Editing a minibinder against NusB

The target is the transcription antitermination protein NusB from Kordiimonadales, and the starting design is a helical minibinder of 93 residues. All structures and binding effects described here are computed predictions, not laboratory observations.

Target sequence: MAQKNKSGGARSAARLAAVQATYQLLMSEEPNAVLTIDEYKKHRLGKEIEGIEFAKADEKLFSDVVEGTWNRAEELNSLIGSSLKDGWSTDRLEKLIHAILLTGAYELSARPDVPTAVIITEYVDVTHAFCERQEASFVNGVLDKIGKTVRS

Starting design: ESDFERAFDKLFEFLREFVERMRERHGFNKRRFYFIFLTAVTEFRIENPDGSEYVDELEEIFERRARRADAREFFEIFEEILDEVLRRWEERR

Here is the predicted structure of the unmutated complex.
Amino acid sequence: MAQKNKSGGARSAARLAAVQATYQLLMSEEPNAVLTIDEYKKHRLGKEIEGIEFAKADEKLFSDVVEGTWNRAEELNSLIGSSLKDGWSTDRLEKLIHAILLTGAYELSARPDVPTAVIITEYVDVTHAFCERQEASFVNGVLDKIGKTVRS
Amino acid sequence: ESDFERAFDKLFEFLREFVERMRERHGFNKRRFYFIFLTAVTEFRIENPDGSEYVDELEEIFERRARRADAREFFEIFEEILDEVLRRWEERR
């Protein structure tokens, strides 16, 4: 109960899992989103390890976000790159931060039914769980710019 | 030469390097370790399905021993777990 996802609910758990799966794909020598999604559904969703709880994750949202993010990675990287300060590229991003930005950018682009503020808050919360305050501020700023670009 | 043995050695080298970087930095974050750890073992399973029982055992031992560890205890337990798993691996040869 107290260890249930602090962001709340099945959709927040799905987003956290989607960030992890996307991170895995970024680190993989031979990424395969279909196999990765299947492995997460079989063995990761519904588990709790050290406060990382995937229990009751919305599997449809998880699959949509991971598959959509990976299939559009080139487009999403361009969008992220355009939102960075001059002289920065997505290649310089720490891989976890990169995964968070990719998944957040995907939802901002593909899920107009979810308010911008909700999407940004959810992925900033994921950042707070694993990273420092400065990384969370960075993620917030980049996703805010992306939201203004794709939802105006 | 065994491709599985090399994959397992690579997994252990990766985890050791990651933990060493955490040790050298401020802000130890056990949640970040488990995020990375679970990613690495999941990738290992996809690439090496015949080796799943070994990473299942590794995951179980970390869950059991590191669940309540503080930062100092974690670094001691991490080394003990890897040594134990390596000994078990050697005995199965």

The binder lays its second helix across the target. Its Phe35 nestles among target Val19, Gln20, Tyr23, Leu96 and Phe130, while its Ile46, farther along, rests against target Leu35, Thr36 and Glu39. Salt bridges join binder Arg32 to target Glu94 and binder Glu59 to target Arg44. Each step edits the running best, initially this design, and is compared with it.

What does Arg31→Trp do near the start of the second helix? It is predicted to be deleterious. Arginine lies against target Ile52 and Phe130, whereas tryptophan keeps Phe130 but trades Ile52 for Glu50 and Gly51. The rigid ring may suit this spot less than a flexible, positive chain, and Arg31 stays.

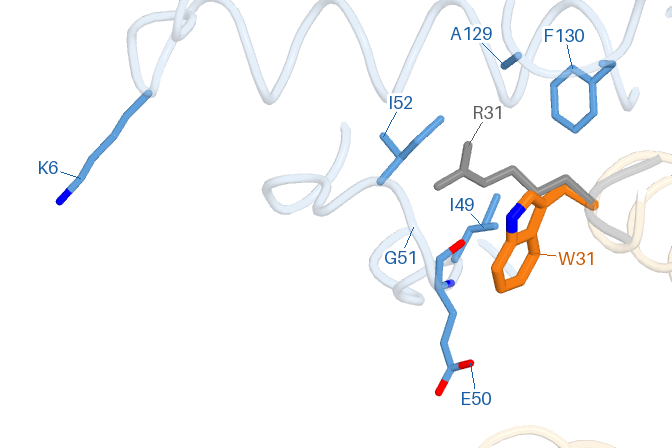
Arg31→Trp near target Glu50, Gly51, Ile52 and Phe130, with the old side chain gray, the new one orange and target residues blue. In every panel, a dashed line is a polar contact in that particular model; a bond that most other predictions lack is treated as absent in the text.

How does the neighboring Lys30→Arg fare? This step is predicted to be deleterious and is dropped. Lysine leans on Glu50 in a target loop, while arginine finds no lasting partner, so positive charge alone seems insufficient.

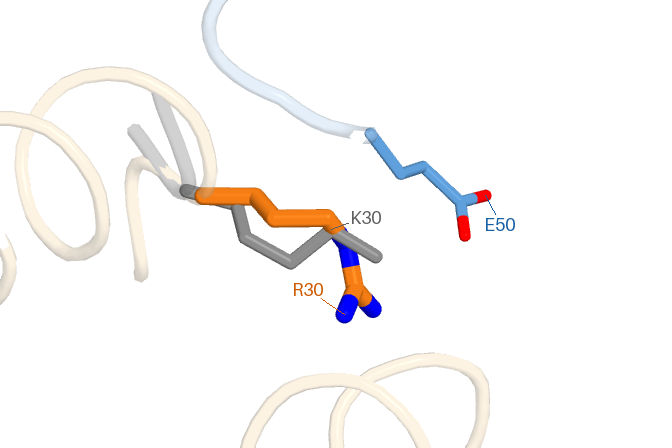
Lys30→Arg beside target Glu50.

What follows from Phe35→Leu? The predicted effect is deleterious, so Phe35 remains. Leucine still reaches target Gln20, Leu96 and Phe130 but loses Val19, Tyr23 and the backbone hydrogen bond to Gln20. Although binder Arg32 gains contact with target Leu96, the smaller leucine probably underfills this largely hydrophobic pocket.

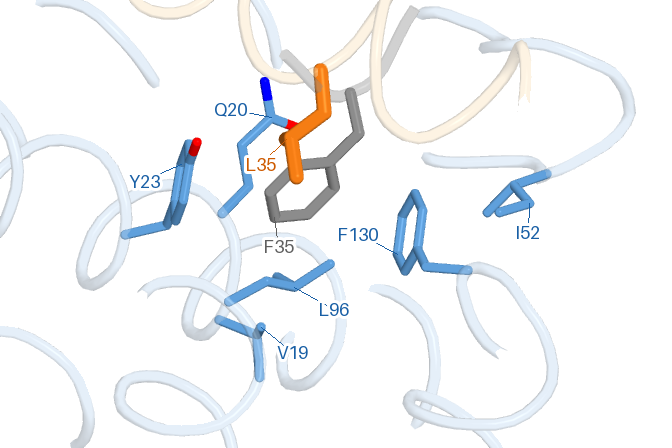
Phe35→Leu among target Val19, Gln20, Tyr23, Leu96 and Phe130.

What about Phe35→Lys? It is predicted to be strongly deleterious and is discarded. The binder can no longer be placed reliably, so its new contacts are unknown. Burying a charge where the ring meets target Val19, Leu96 and Phe130 would likely be costly.

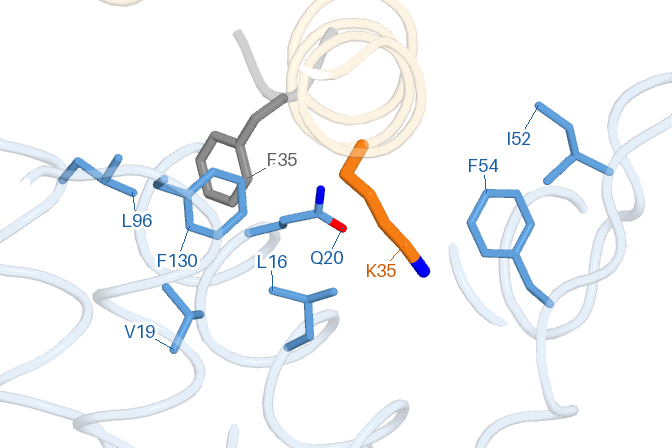
Phe35→Lys with target Val19, Gln20, Leu96 and Phe130.

How does Lys30→His compare? The edit is predicted to be deleterious, leaving lysine in place. Histidine only grazes target Glu50, and binder Phe35 loses its backbone hydrogen bond to target Gln20. A shorter, mostly uncharged ring may be unable to lie along the glutamate as lysine does.

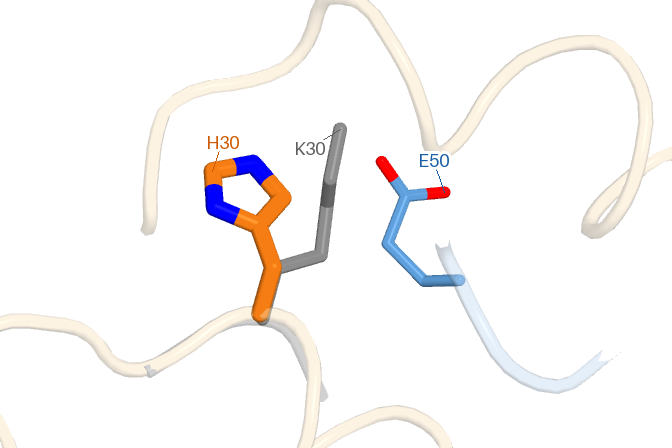
Lys30→His beside target Glu50.

What does Ile46→Gln do at the helix's other end? It is predicted to be beneficial and joins the running best. Glutamine preserves the packing against target Leu35, Thr36 and Glu39 and adds hydrogen bonds to Gln24 and Thr36, suggesting that an amide suits this partly polar patch. Nearby, binder Arg45 gains contact with target His43, binder Thr42 leaves target Gln24 and Glu39, and binder Glu43 loses its hydrogen bond to target Gln24.

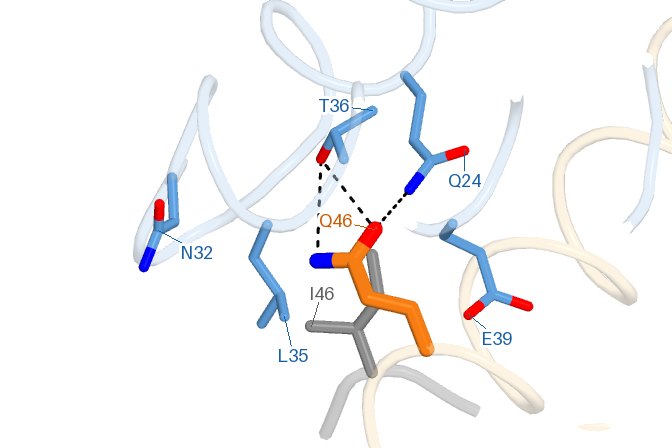
Ile46→Gln among target Gln24, Leu35, Thr36 and Glu39.

What comes of Glu17→Arg/Arg25→Tyr/Glu60→Lys, in the first helix, a loop and the third helix? Together they are predicted to be deleterious and are set aside. None of these positions holds a target contact before or after. Binder Arg45 comes close to the likewise positive target Arg44, a possible repulsion, but no single edit can be blamed.

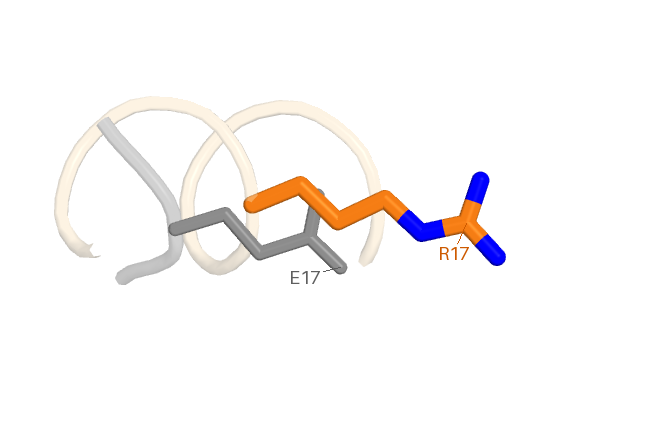
Glu17→Arg, with no target residue near enough to show.

How does Asn29→Gln fare in the loop before the second helix? A deleterious effect is predicted, and Asn29 stays. Asparagine hydrogen-bonds to the backbone of target Phe130, whereas glutamine merely brushes Phe130 and Glu132, perhaps because its extra length misplaces the amide. Binder Arg45 again nears target Arg44.

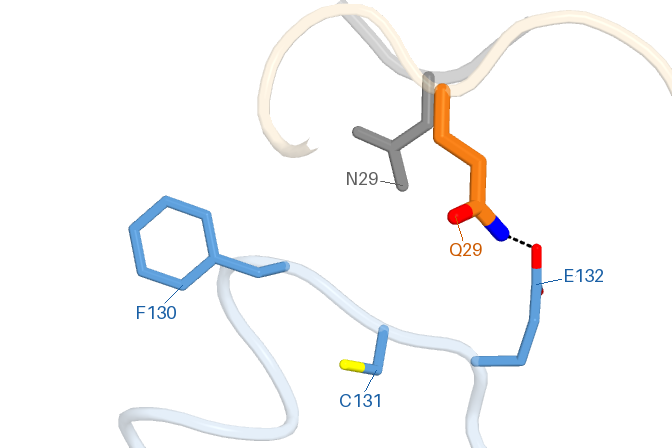
Asn29→Gln beside target Phe130, Cys131 and Glu132.

What happens with Glu59→Lys in the third helix? The charge reversal is predicted to be strongly deleterious and is not kept. Glutamate forms a salt bridge with target Arg44, which lysine would presumably repel, though the variant yields no dependable binding arrangement to inspect.

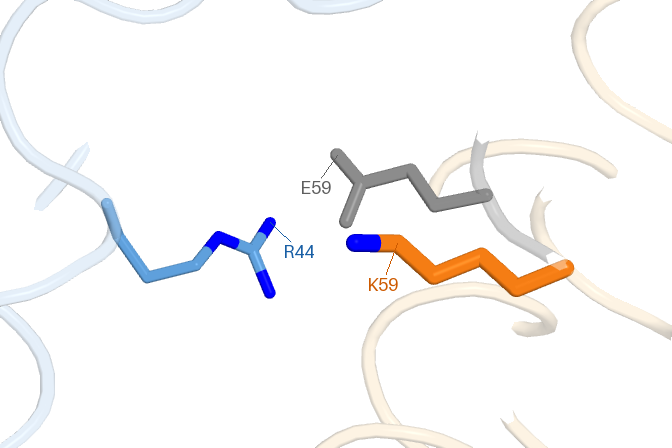
Glu59→Lys with target Arg44.

What about Phe35→His/Ile36→Leu/Leu38→Val? This step is predicted to be strongly deleterious and is dropped. Beforehand, binder Phe35 fills its pocket, Ile36 meets target Tyr23, and Leu38 skims target Gln20 and Arg44. Afterward, the binder's placement is uncertain. A polar histidine in the pocket is a plausible cause, but its effect is not isolated.

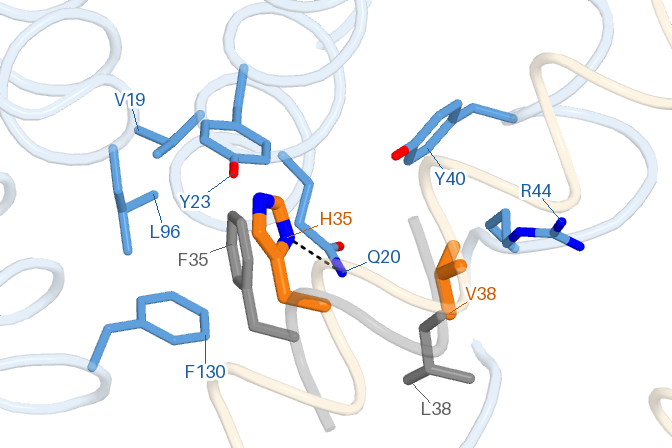
Phe35→His and Leu38→Val with target Gln20, Tyr23, Arg44 and Phe130.

What does Gln46→Val do? It is predicted to be strongly deleterious, so glutamine stays. Valine touches target Leu35 and Glu39 but gives up the packing against Thr36 and the hydrogen bonds to Gln24 and Thr36. Binder Thr42 regains target Gln24, apparently too little to offset the lost reach and polarity.

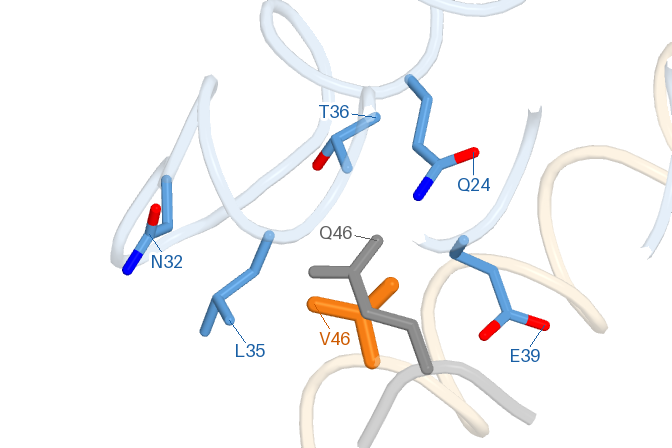
Gln46→Val among target Gln24, Leu35, Thr36 and Glu39.

Where does Phe35→Ala lead? A strongly deleterious effect is predicted, and the running best is unchanged. No trustworthy model of the complex emerges. Alanine's lone methyl group would presumably leave a cavity where the ring sits among target Val19, Tyr23, Leu96 and Phe130.

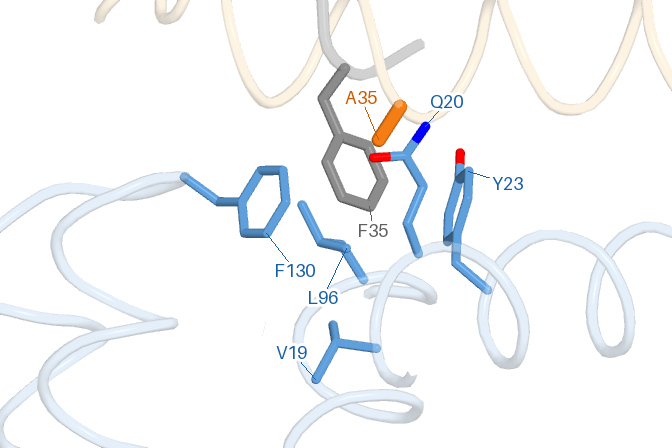
Phe35→Ala with target Val19, Gln20, Tyr23, Leu96 and Phe130.

How does Tyr34→Val fare in the same helix? It is predicted to be beneficial, and valine is carried forward. Tyrosine touches target Ile49 in the starting design but has no stable contact by this stage, and valine has none either. The contacts do not explain the gain.

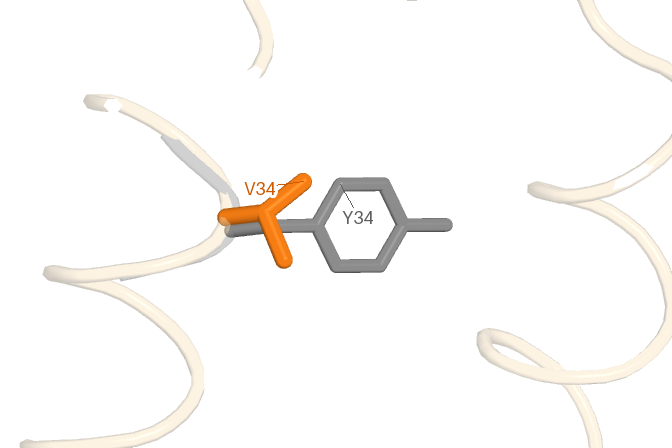
Tyr34→Val, with no target residue close enough to draw.

What follows from Phe35→Ile? It is predicted to be strongly deleterious and is discarded. The ring's snug seat gives way to a complex that cannot be modelled with confidence. Isoleucine is hydrophobic too, so the pocket probably depends on size and flat shape as well.

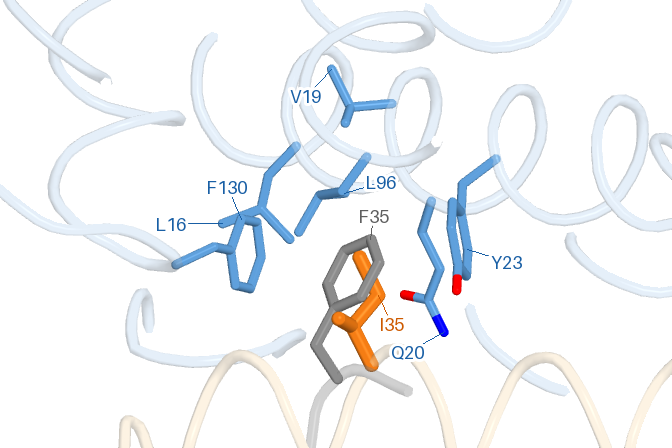
Phe35→Ile with target Val19, Gln20, Tyr23, Leu96 and Phe130.

What comes of Thr39→Ile/Glu43→Tyr/Gln46→Met along the second helix? The combination is predicted to be deleterious and is left behind. The new side chains cover much the same surface, but the hydrogen bonds from binder Thr39 to target Gln20, binder Glu43 to target Ser28 and binder Gln46 to target Gln24 and Thr36 vanish. Binder Tyr43 and Phe14 reach target Met27, while binder Phe35 gains target Leu16 but loses Tyr23 and its backbone bond to Gln20. The added packing seems a poor trade for polar contacts, though the edits' separate effects are unknown.

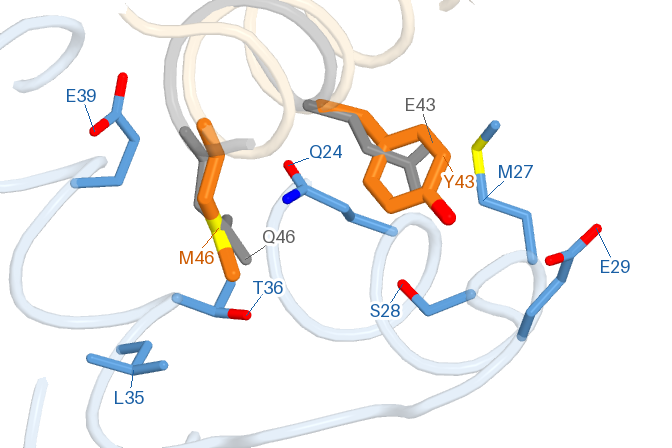
Gln46→Met and Glu43→Tyr near target Gln24, Met27, Ser28 and Thr36.

How does Phe35→Tyr/Thr39→Asn/Arg45→Tyr compare? This step is predicted to be strongly deleterious and is not kept. In the running best, Phe35 occupies the pocket, Thr39 bonds to target Gln20, and Arg45 forms a salt bridge with target Glu39 despite lying near target Arg44. How the variant sits is unresolved. An extra hydroxyl in the pocket or the removal of that salt bridge could contribute, but neither is tested alone.

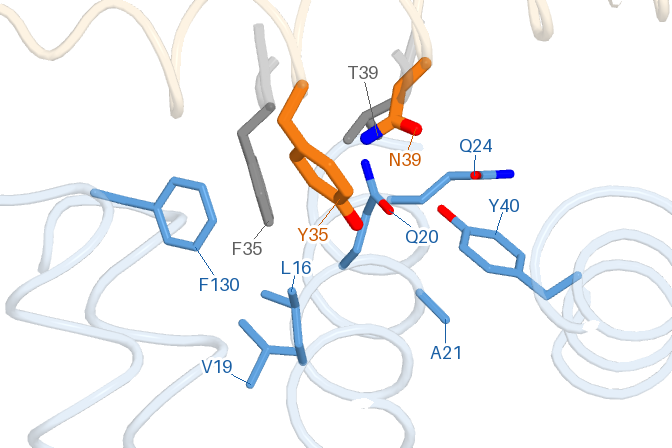
Phe35→Tyr and Thr39→Asn, overlaid on the earlier design's pose, with target Val19, Gln20, Gln24 and Phe130.

What does Arg31→Lys do? It is predicted to be neutral, so the running best keeps arginine. Both side chains rest against target Phe130, which suggests that either flexible, positive chain serves here.

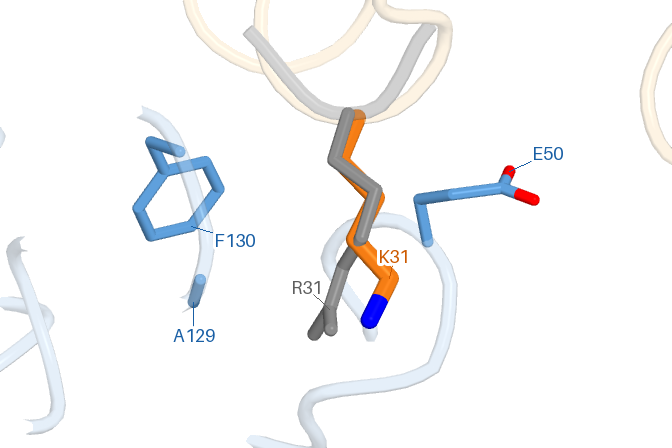
Arg31→Lys near target Glu50, Ala129 and Phe130.

What happens with Glu17→Arg/His26→Arg/Arg31→Lys? Together they are predicted to be beneficial, and all three are carried forward. Position 31 still touches target Phe130, while position 17 in the first helix and position 26 in the loop have no lasting target partner before or after. The contacts leave the gain unexplained, though the added positive charge may matter. Arg31→Lys is predicted to be neutral alone, which points to the other edits or to the combination.

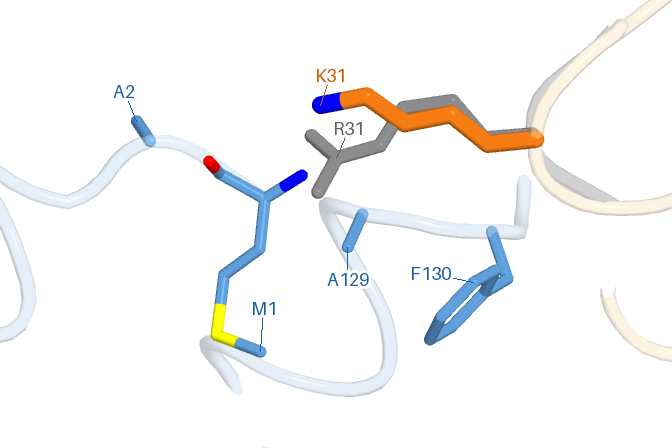
Arg31→Lys near target Met1, Ala2, Ala129 and Phe130.

The best design overall carries Glu17→Arg/His26→Arg/Arg31→Lys/Tyr34→Val/Ile46→Gln. It is predicted to be far better than the start, and its interface is modelled with confidence.

Final design: ESDFERAFDKLFEFLRRFVERMRERRGFNKKRFVFIFLTAVTEFRQENPDGSEYVDELEEIFERRARRADAREFFEIFEEILDEVLRRWEERR

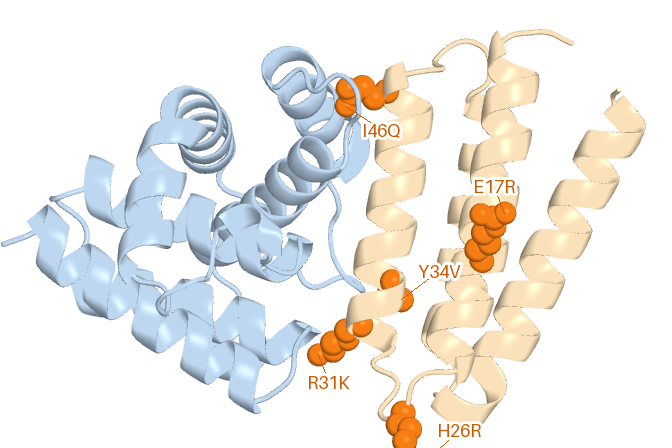
The final complex, with the target pale blue, the binder pale orange and the side chains that differ from the start as orange spheres.

What does this target want from a binder? The predictions favor a helix anchored by phenylalanine at position 35, in the pocket of target Val19, Gln20, Tyr23, Leu96 and Phe130, and by glutamine at position 46, bonding to target Gln24 and Thr36. They also favor glutamate at binder position 59 opposite target Arg44 and Lys47, a short amide at 29 for the backbone of target Phe130, lysine at 30, and lysine or arginine at 31. The modelled interface further pairs binder Arg32 with target Glu94 and Glu135 and binder Arg67 with target Glu50, though no step tests either. Binder Thr39, Glu43 and Arg45 make polar contacts that are probed only in combination.

The predictions argue against smaller, aliphatic or charged side chains at binder position 35, a positive charge at 59, a bulky ring at 31, and trading the second helix's hydrogen bonds for hydrophobic packing alone.